# An antibody Fv against a bacterial iron-only hydrogenase system regulator

The Fv covers a patch of the iron-only hydrogenase system regulator where helices meet short strands and loops. Acidic side chains are plentiful here, interspersed with nonpolar ones.

Target sequence: MEQDEMDSRVAVASIIVEEPDSVAELNDILHEYRDHIIGRMGLPYRERDIFIISVAMDGPQSVISAMTGKIGQLAGVSAKTAYSNV

Starting Fv: VH: QVQLVQSGAEVKKPGSSVKVSCKASGYTDNNYRMSWVRQAPGQGLEWIGGILVLHDIINYNAKFQGRVTITVDKSTTTAYMELSSLRSEDTAVYFCARRWGNKEEGWKEVWGQGTTVTVSS VL: DIQMTQSPSSLSASVGDRVTITCKASQSVFFVLAWYQQKPGKAPKFLIYAAKRLQSGVPDRFSGSGSGTDFTLTISSLQPEDFATYFCQQTYSSLYTFGQGTKLEIK

In silico complex, binder last:
């Protein structure tokens, strides 16, 4: 179990939604990966009509990359991930 | 330019099933959501379900869960909605709608012409 | 499910009038709301998305406003071709829901 946990990564996905009608699809993707999400924060920023979303994750890097890859394909959505060293 | 052409009108008996098709023409990639919406005579719009095609993510209105199946054949650019165990209250016009967007053009949605399904004994 | 309630259910107005139709959501949909126009015997026409953004080709007499739970469609100077039923739709949740519709009749 300890060795399997060392293969898992902790990460924060930073997501900007510039096309608001993609939020439903984003939430569907986040739901698919919910078992690896340890926390999330969302801020609707009305001055620019965007959503700012941070998602904390714990899981294999392949799973984190798959989620962020799917999210990045959504219209008007960008995602960047910061990984912890632990 | 995307156009959606639906299959023709159907008359069905209670207890049977119907499968409506919705074929897209023009530009077709897989980055869109396809929805199915129905409208009973003299009534409003009722969302049945939809699919985010690129990722095969499907959602159904709970009212139809267990009776509806939405599929997409990506090779023919055709979406299908199958509704089983038909009742007289399923009599309606059934629409498909395709929703997509990009940075330059914004968000777009086009609708098929509708398919009349009549369920009568 | 997010319930959408439109007001009024129907109204009559004259050409040139300013018309306002409202839509209330049972919980916040933020600004992710669409408006549709439907004429008899036709498929709905996509008018407005993200509460206030007009679809290409929609006349600028149509406008949308609101956020959270309360939304408004306004027609600034009603034209004869605006006779139709109008629907709001929330698309914030992936379980989309429509309002019950508002029938606009021209006097």
């Amino acid at each position: 179990m300890e060795q399997d946990e060392m293969d898992s990564r902790v990460a924060v996905a930073s997501i900007i939604v510039e096309e608001p009608d993609s939020v439903a699809e984003l939430n569907d993707i986040l739901h698919e990966y919910r078992d690896h999400i340890i926390g999330r924060m969302g801020l609707p920023y009305r001055e620019r009509d965007i959503f700012i979303i941070s998602v904390a994750m714990d899981g294999p890097q392949s799973v984190i990359s798959a989620m962020t890859g799917k999210i990045g394909q959504l219209a008007g959505v960008s995602a960047k991930t910061a990984y912890s060293n632990v | 330019q995307v156009q959606l052409v639906q299959s023709g009108a159907e008359v069905k008996k209670p207890g049977s099933s119907v499968k409506v098709s919705c074929k897209a023409s023009g530009y077709t990639d897989n980055n869109y959501r396809m929805s199915w919406v129905r409208q009973a005579p003299g009534q409003g719009l009722e969302w049945i379900g939809g699919i985010l095609v690129l990722h095969d993510i499907i959602n159904y209105n709970a009212k139809f869960q267990g009776r509806v199946t939405i599929t997409v054949d990506k090779s023919t650019t055709t979406a299908y909605m199958e509704l089983s165990s038909l009742r007289s209250e399923d009599t309606a016009v059934y629409f498909c709608a395709r929703r997509w967007g990009n940075k330059e053009e914004g968000w777009k949605e086009v609708w098929g012409q509708g398919t009349t399904v009549t369920v009568s004994s | 499910d997010i319930q959408m309630t439109q007001s009024p259910s129907s109204l009559s107005a004259s050409v040139g009038d300013r018309v306002t139709i409202t839509c209330k959501a049972s919980q916040s949909v933020f600004f992710v709301l669409a408006w549709y126009q439907q004429k008899p015997g036709k498929a709905p026409k996509f008018l407005i998305y993200a509460a206030k953004r007009l679809q290409s080709g929609v006349p600028d007499r149509f406008s949308g406003s609101g956020s959270g739970t309360d939304f408004t469609l306004t027609i600034s100077s009603l034209q004869p071709e605006d006779f139709a039923t109008y629907f709001c739709q929330q698309t914030y949740s992936s379980l989309y829901t429509f309002g019950q519709g508002t029938k606009l009749e021209i006097k």

All structures and binding effects here are computational estimates, which only experiments could confirm. Binder residues carry a VH or VL label, and unlabelled residues belong to the target. Numbering runs sequentially along each chain. The parent is the best design so far, and substitutions carry forward only when a variant replaces it.

## VH Arg33→Glu

Predicted binding is far weaker with this charge reversal in CDR-H1. The arginine lies against Glu25 and forms a salt bridge with it, whereas the variant cannot be placed reliably. A carboxylate facing Glu25 would probably be repelled.

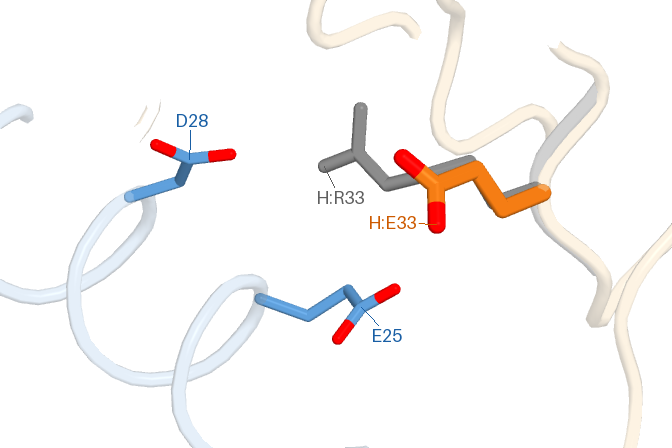
VH Arg33→Glu is overlaid on the parent's pose, with the old side chain gray, the new one orange, and target Glu25 and Asp28 blue. Each close-up shows one of several predicted models, with close polar atoms joined by dashes; the description keeps to bonds found in a majority of the models.

## VH Arg99→Tyr and VL Tyr92→Trp

This pair underperforms badly in silico. In the parent, VH Arg99 in CDR-H3 grazes Asp21, and VL Tyr92 in CDR-L3 rests on Val23. No dependable complex emerges, so lost charge and added bulk both remain possible causes.

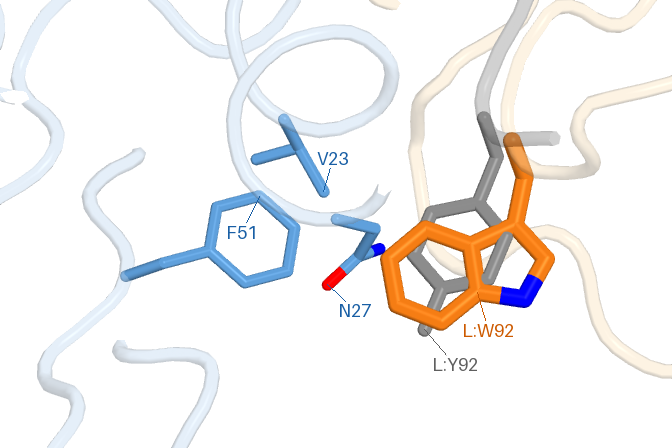
VL Tyr92→Trp is overlaid on the parent's pose beside target Val23, Asn27 and Phe51.

## VL Ala50→Arg

Arginine at this CDR-L2 position weakens predicted binding. It keeps alanine's contact with Pro20, hydrogen-bonds to the Glu18 backbone and pairs with Glu19. However, VL Arg53 loses its own Glu19 salt bridge and its Pro20 contact, while VL Phe31 leaves Ile50. The new arginine seems to gain its partners at a neighbor's expense.

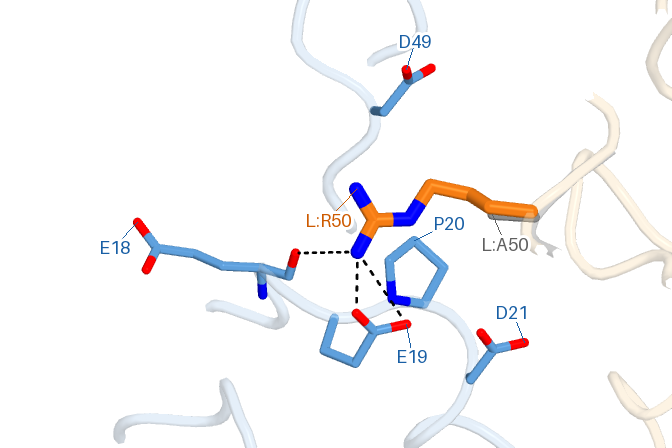
VL Ala50→Arg is shown with target Glu18, Glu19 and Pro20.

## VH Arg33→Tyr, VH Ile57→His, VH Trp107→Tyr and VL Tyr92→Gln

Together, these substitutions make predicted binding much weaker. In the parent, VH Arg33 meets Glu25, VH Ile57 meets Asp28, VL Tyr92 meets Val23, and VH Trp107 in CDR-H3 covers Glu19, Asp21 and Ala75. The variant's placement is uncertain, and no single change can be blamed.

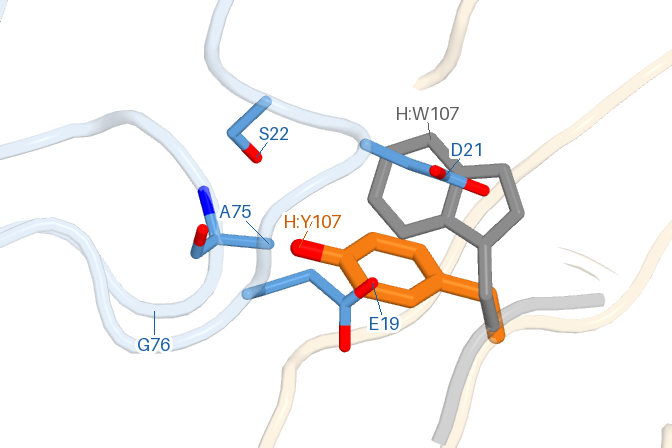
VH Trp107→Tyr is superposed on the parent's pose near target Glu19, Asp21 and Ala75.

## VH Leu54→Met, VH Arg99→Thr, VL Phe31→Leu and VL Ser93→Gln

The variant falls far below the parent in silico, with no trustworthy binding mode. VL Phe31 in CDR-L1 has the most to lose, spanning Pro20, Arg46, Asp49, Ile50 and Phe51. VH Leu54 rests on Gln73, while VH Arg99 and VL Ser93 only brush Asp21 and Ala24, respectively. Their contributions cannot be separated.

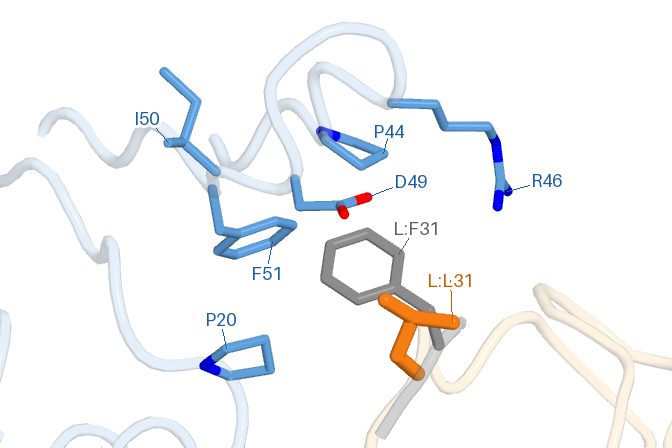
VL Phe31→Leu appears among target Pro20, Arg46, Asp49, Ile50 and Phe51.

## VH Gly101→Tyr, VH Trp107→Tyr, VL Tyr49→Lys and VL Ala50→Tyr

Predicted binding is essentially unchanged by this set. VH Tyr101 reaches Glu19, where glycine only skims Ala75, but VH Tyr107 gives up most of tryptophan's coverage. VL Tyr50 keeps Pro20 and adds a backbone hydrogen bond to Arg46. Framework VL Lys49 loses Asp21, which gains a hydrogen bond from VL Thr91. Some contacts with Lys70, Gln73 and Asp49 also lapse, so gains and losses plausibly cancel. The parent stays.

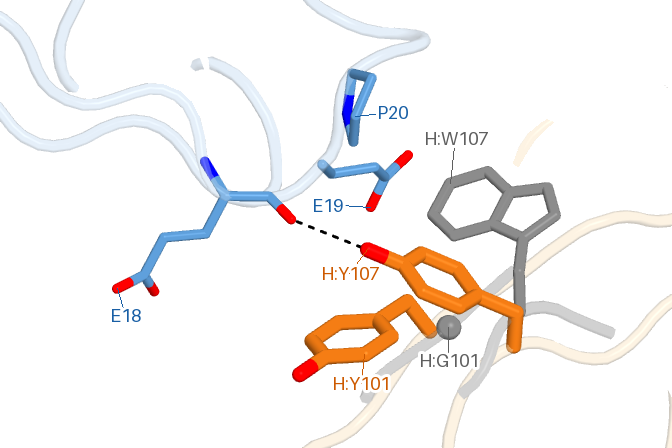
VH Trp107→Tyr and VH Gly101→Tyr are shown near target Glu18, Glu19 and Pro20, with the parent overlaid on the new pose.

## VH Leu54→Gln and VH Ile57→Val

These CDR-H2 substitutions underperform in silico. Glutamine replaces packing against Gln73 with a hydrogen bond, valine still reaches Asp28, and VL Arg53 slips off Pro20. The new bond may not make up for the shorter side chain beside Asp28.

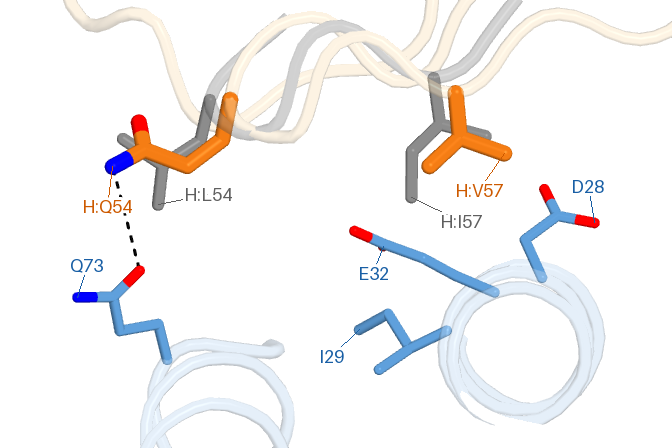
VH Leu54→Gln and VH Ile57→Val appear with target Asp28, Ile29, Glu32 and Gln73.

## VL Thr91→Ile

Predicted binding is weaker with isoleucine at this CDR-L3 site. Threonine lightly touches Asp21 and Ala24, whereas isoleucine presses against Asp21, and VL Arg53 loses Pro20. A hydroxyl is probably a better neighbor for the carboxylate than a hydrocarbon is.

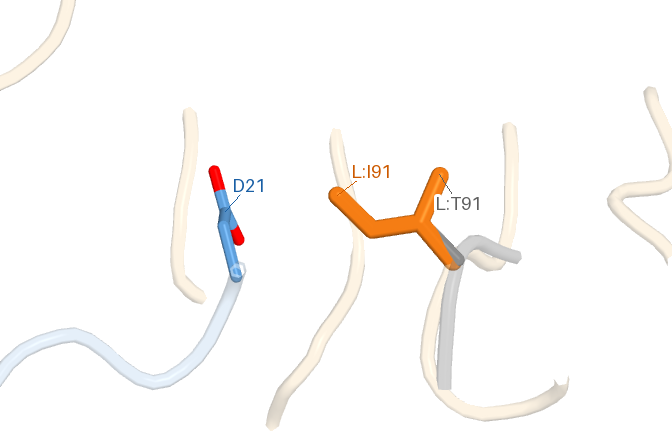
VL Thr91→Ile is shown beside target Asp21.

## VH Ile57→Val

On its own, valine gives weaker predicted binding. One carbon shorter, it now scarcely reaches Asp28. VL Thr91 gains a hydrogen bond to Asp21, but VL Ala50 and VL Arg53 both leave Pro20. Isoleucine's reach appears useful, and losing it could explain the earlier CDR-H2 pair's result.

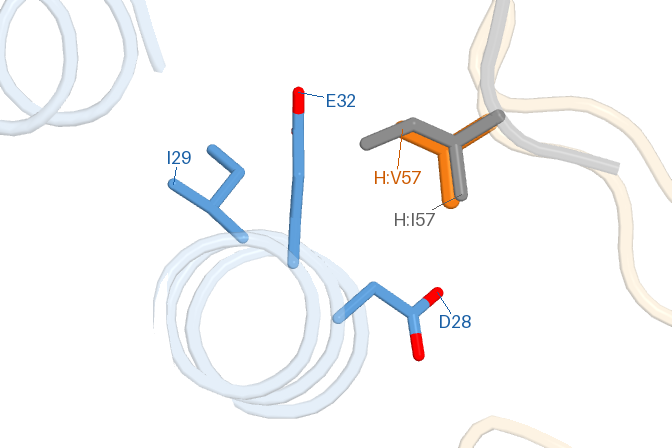
VH Ile57→Val is shown with target Asp28, Ile29 and Glu32.

## VL Phe30→Lys and VL Arg53→Phe

Computed binding weakens sharply with this pair, and no reliable pose results. In the parent, VL Phe30 in CDR-L1 lies on Pro44 and Phe51, while VL Arg53 pairs with Glu19 and touches Pro20. Putting charge on a nonpolar patch could be costly, though the two substitutions cannot be judged separately.

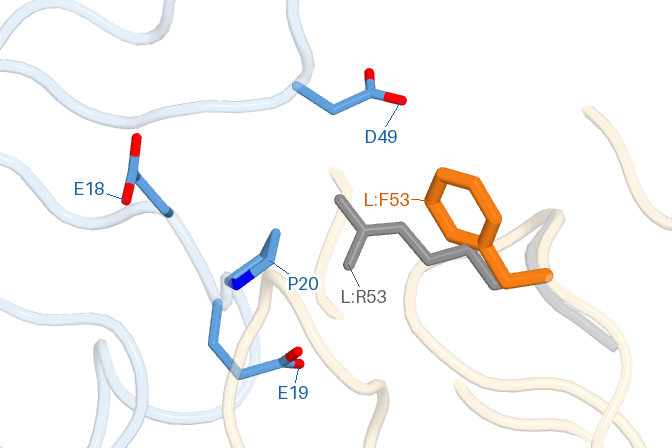
VL Arg53→Phe is overlaid on the parent's pose near target Glu19, Pro20 and Asp49.

## VL Phe31→Pro

The proline variant underperforms in silico. Its small ring retains Pro20 and Phe51 but gives up Arg46, Asp49 and Ile50. The neighbors change too: VL Phe30 trades Pro44 and Phe51 for Arg46, and VL Val32 loses Phe51. Proline's constrained backbone may disturb how the whole loop sits.

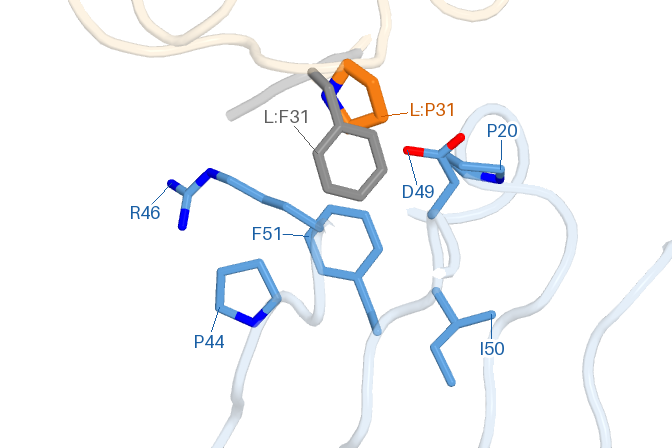
VL Phe31→Pro is shown among target Pro20, Pro44, Arg46, Asp49, Ile50 and Phe51.

## VH Leu54→Ile and VH Gly101→Tyr

This variant outperforms the starting design in silico and becomes the parent. Isoleucine preserves the Gln73 contact. Where glycine offers no side chain, tyrosine extends from CDR-H3 across Glu19 and Ala75 and hydrogen-bonds to Glu19, this time with VH Trp107 still in place. VL Thr91 also bonds to Asp21, although VL Arg53 loses Pro20. The contacts point toward the tyrosine, but neither substitution is tested alone.

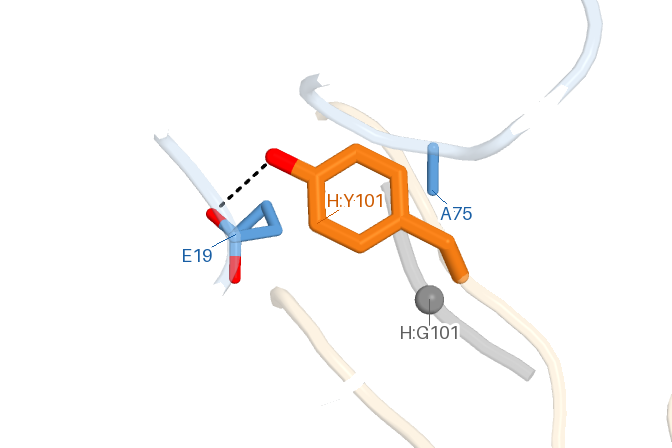
VH Gly101→Tyr is shown with target Glu19 and Ala75.

## VH Leu52→Phe

Predicted binding is stronger with phenylalanine in CDR-H2, and the substitution carries forward. Leucine touches only Glu25, whereas the ring covers Ala24 as well. VH Arg33 loses its packing and salt bridge with Glu25, while VH His55 exchanges its hydrogen bond to the Lys70 backbone for bonds to Glu25 and Gln73. Broader coverage of the helix and a new partner for Glu25 apparently outweigh the lost ion pair.

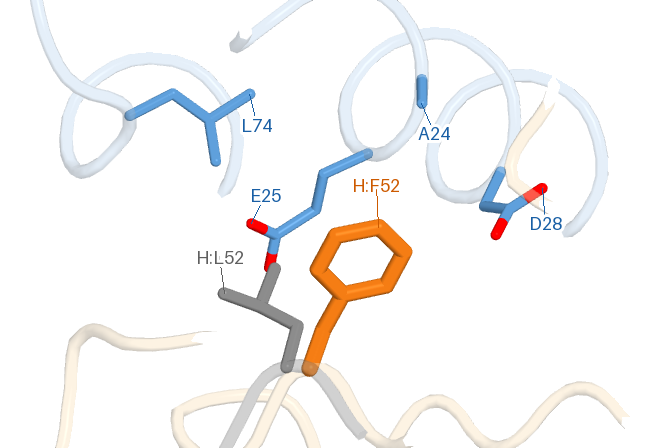
VH Leu52→Phe appears beside target Ala24, Glu25, Asp28 and Leu74.

## VL Lys52→Val

Valine here makes no appreciable difference to predicted binding, and the parent is retained. Lysine forms a salt bridge from CDR-L2 to Asp49, which valine merely brushes. That bridge seems to contribute little, perhaps because water serves these charges nearly as well.

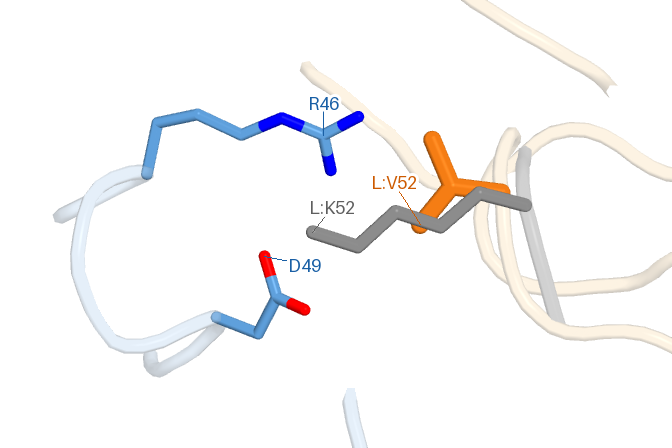
VL Lys52→Val is shown near target Arg46 and Asp49.

## VH Phe52→Met

Methionine underperforms phenylalanine in silico. It keeps Glu25 and reaches Ile29 but leaves Ala24. VH Arg33 recovers its Glu25 contacts and bonds to the Asp21 backbone, while VH His55 loses its bonds to Glu25 and Gln73. As with leucine, the comparison suggests that the arrangement around the flat ring is worth more than the salt bridge.

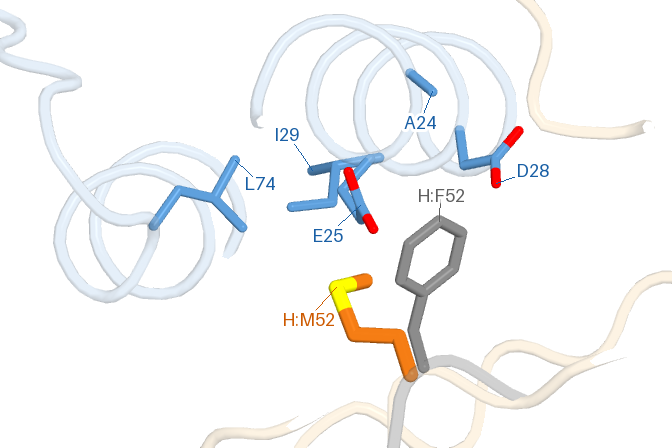
VH Phe52→Met appears with target Ala24, Glu25, Asp28 and Ile29.

## VL Phe30→Tyr

This variant is level with the parent in silico and is not carried forward. Both rings rest on Pro44 and Phe51, and the added hydroxyl finds no new partner. The shared aromatic face is probably what counts.

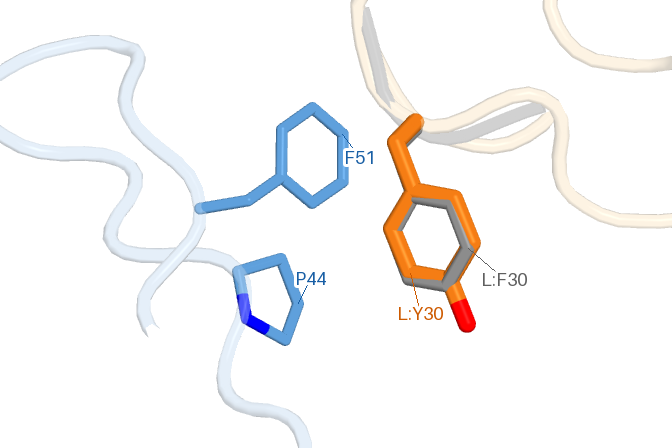
VL Phe30→Tyr is shown against target Pro44 and Phe51.

## VL Val32→Trp

Tryptophan at this CDR-L1 site makes predicted binding far weaker. It retains valine's contacts with Pro20 and Phe51 and swaps Asp21 for Val23. VL Phe31 gains Pro44 and VL Arg53 pairs with Asp49, but VH His55 loses its hydrogen bonds to Glu25 and Gln73, and VH Tyr101 its bond to Glu19. The bulky indole may act as a wedge, shifting the target relative to VH.

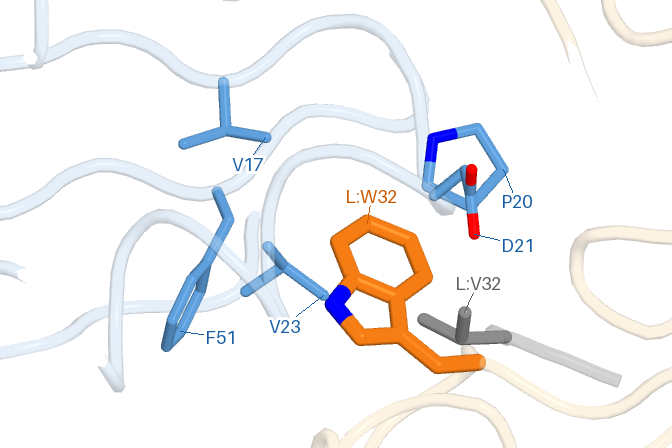
VL Val32→Trp appears among target Val17, Pro20, Asp21, Val23 and Phe51.

## VH Asp29→Ser, VH Ile54→His, VL Phe31→Ile and VL Arg53→Tyr

These substitutions give stronger predicted binding, and all four are kept. VH His54 hydrogen-bonds to Gln73 where isoleucine simply lies against it. VL Ile31 retains only Pro20 and Asp49, and VL Val32 loses Phe51, but VL Phe30 spreads onto Pro20, Tyr45 and Arg46, possibly using the vacated room. VL Tyr53 gives up arginine's Glu19 salt bridge and just skims Asp49. Neither side chain at VH 29 touches the target consistently, so contacts explain nothing there. The gain belongs to the set as a whole.

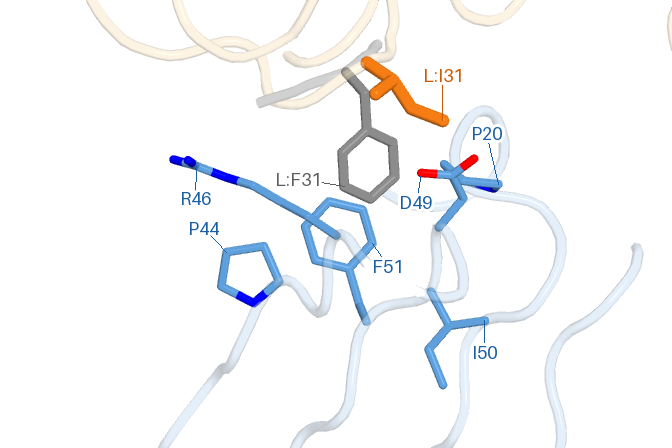
VL Phe31→Ile is shown among target Pro20, Pro44, Arg46, Asp49, Ile50 and Phe51.

## The final design and what the predictions favor

This last variant is the best overall, with predicted binding far stronger than at the start and a confidently modelled interface. Relative to the starting Fv, it carries VH Asp29→Ser, VH Leu52→Phe, VH Leu54→His, VH Gly101→Tyr, VL Phe31→Ile and VL Arg53→Tyr.

Final Fv: VH: QVQLVQSGAEVKKPGSSVKVSCKASGYTSNNYRMSWVRQAPGQGLEWIGGIFVHHDIINYNAKFQGRVTITVDKSTTTAYMELSSLRSEDTAVYFCARRWYNKEEGWKEVWGQGTTVTVSS VL: DIQMTQSPSSLSASVGDRVTITCKASQSVFIVLAWYQQKPGKAPKFLIYAAKYLQSGVPDRFSGSGSGTDFTLTISSLQPEDFATYFCQQTYSSLYTFGQGTKLEIK

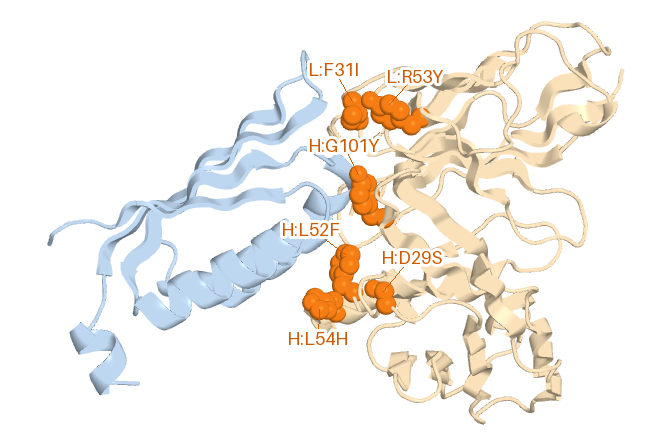
The final complex is shown with the target pale blue, the binder pale orange, and side chains that differ from the start as orange spheres.

The predictions favor aromatic rings spread over this surface: VH Phe52 on Ala24 and Glu25, VH Tyr101 and VH Trp107 on Glu19 and Ala75, VL Tyr92 on Val23 and Phe51, and phenylalanine or tyrosine at VL 30 on Pro44 and Phe51. Of these, only VH Phe52 is isolated as a gain. Between the rings, they favor a compact valine at VL 32 and isoleucine's full length at VH 57.

Polar target side chains are best met by donors or positive charge in these models: VH Arg99 and VL Thr91 at Asp21, VH Asn59 and VL Ser94 at Asp28, and VH His54 at Gln73. Not every salt bridge is needed, as VL 52 suggests. The predictions argue against an acid at VH 33, arginine at VL 50, proline at VL 31, a nonpolar replacement for the hydroxyl at VL 91, and a large ring at VL 32.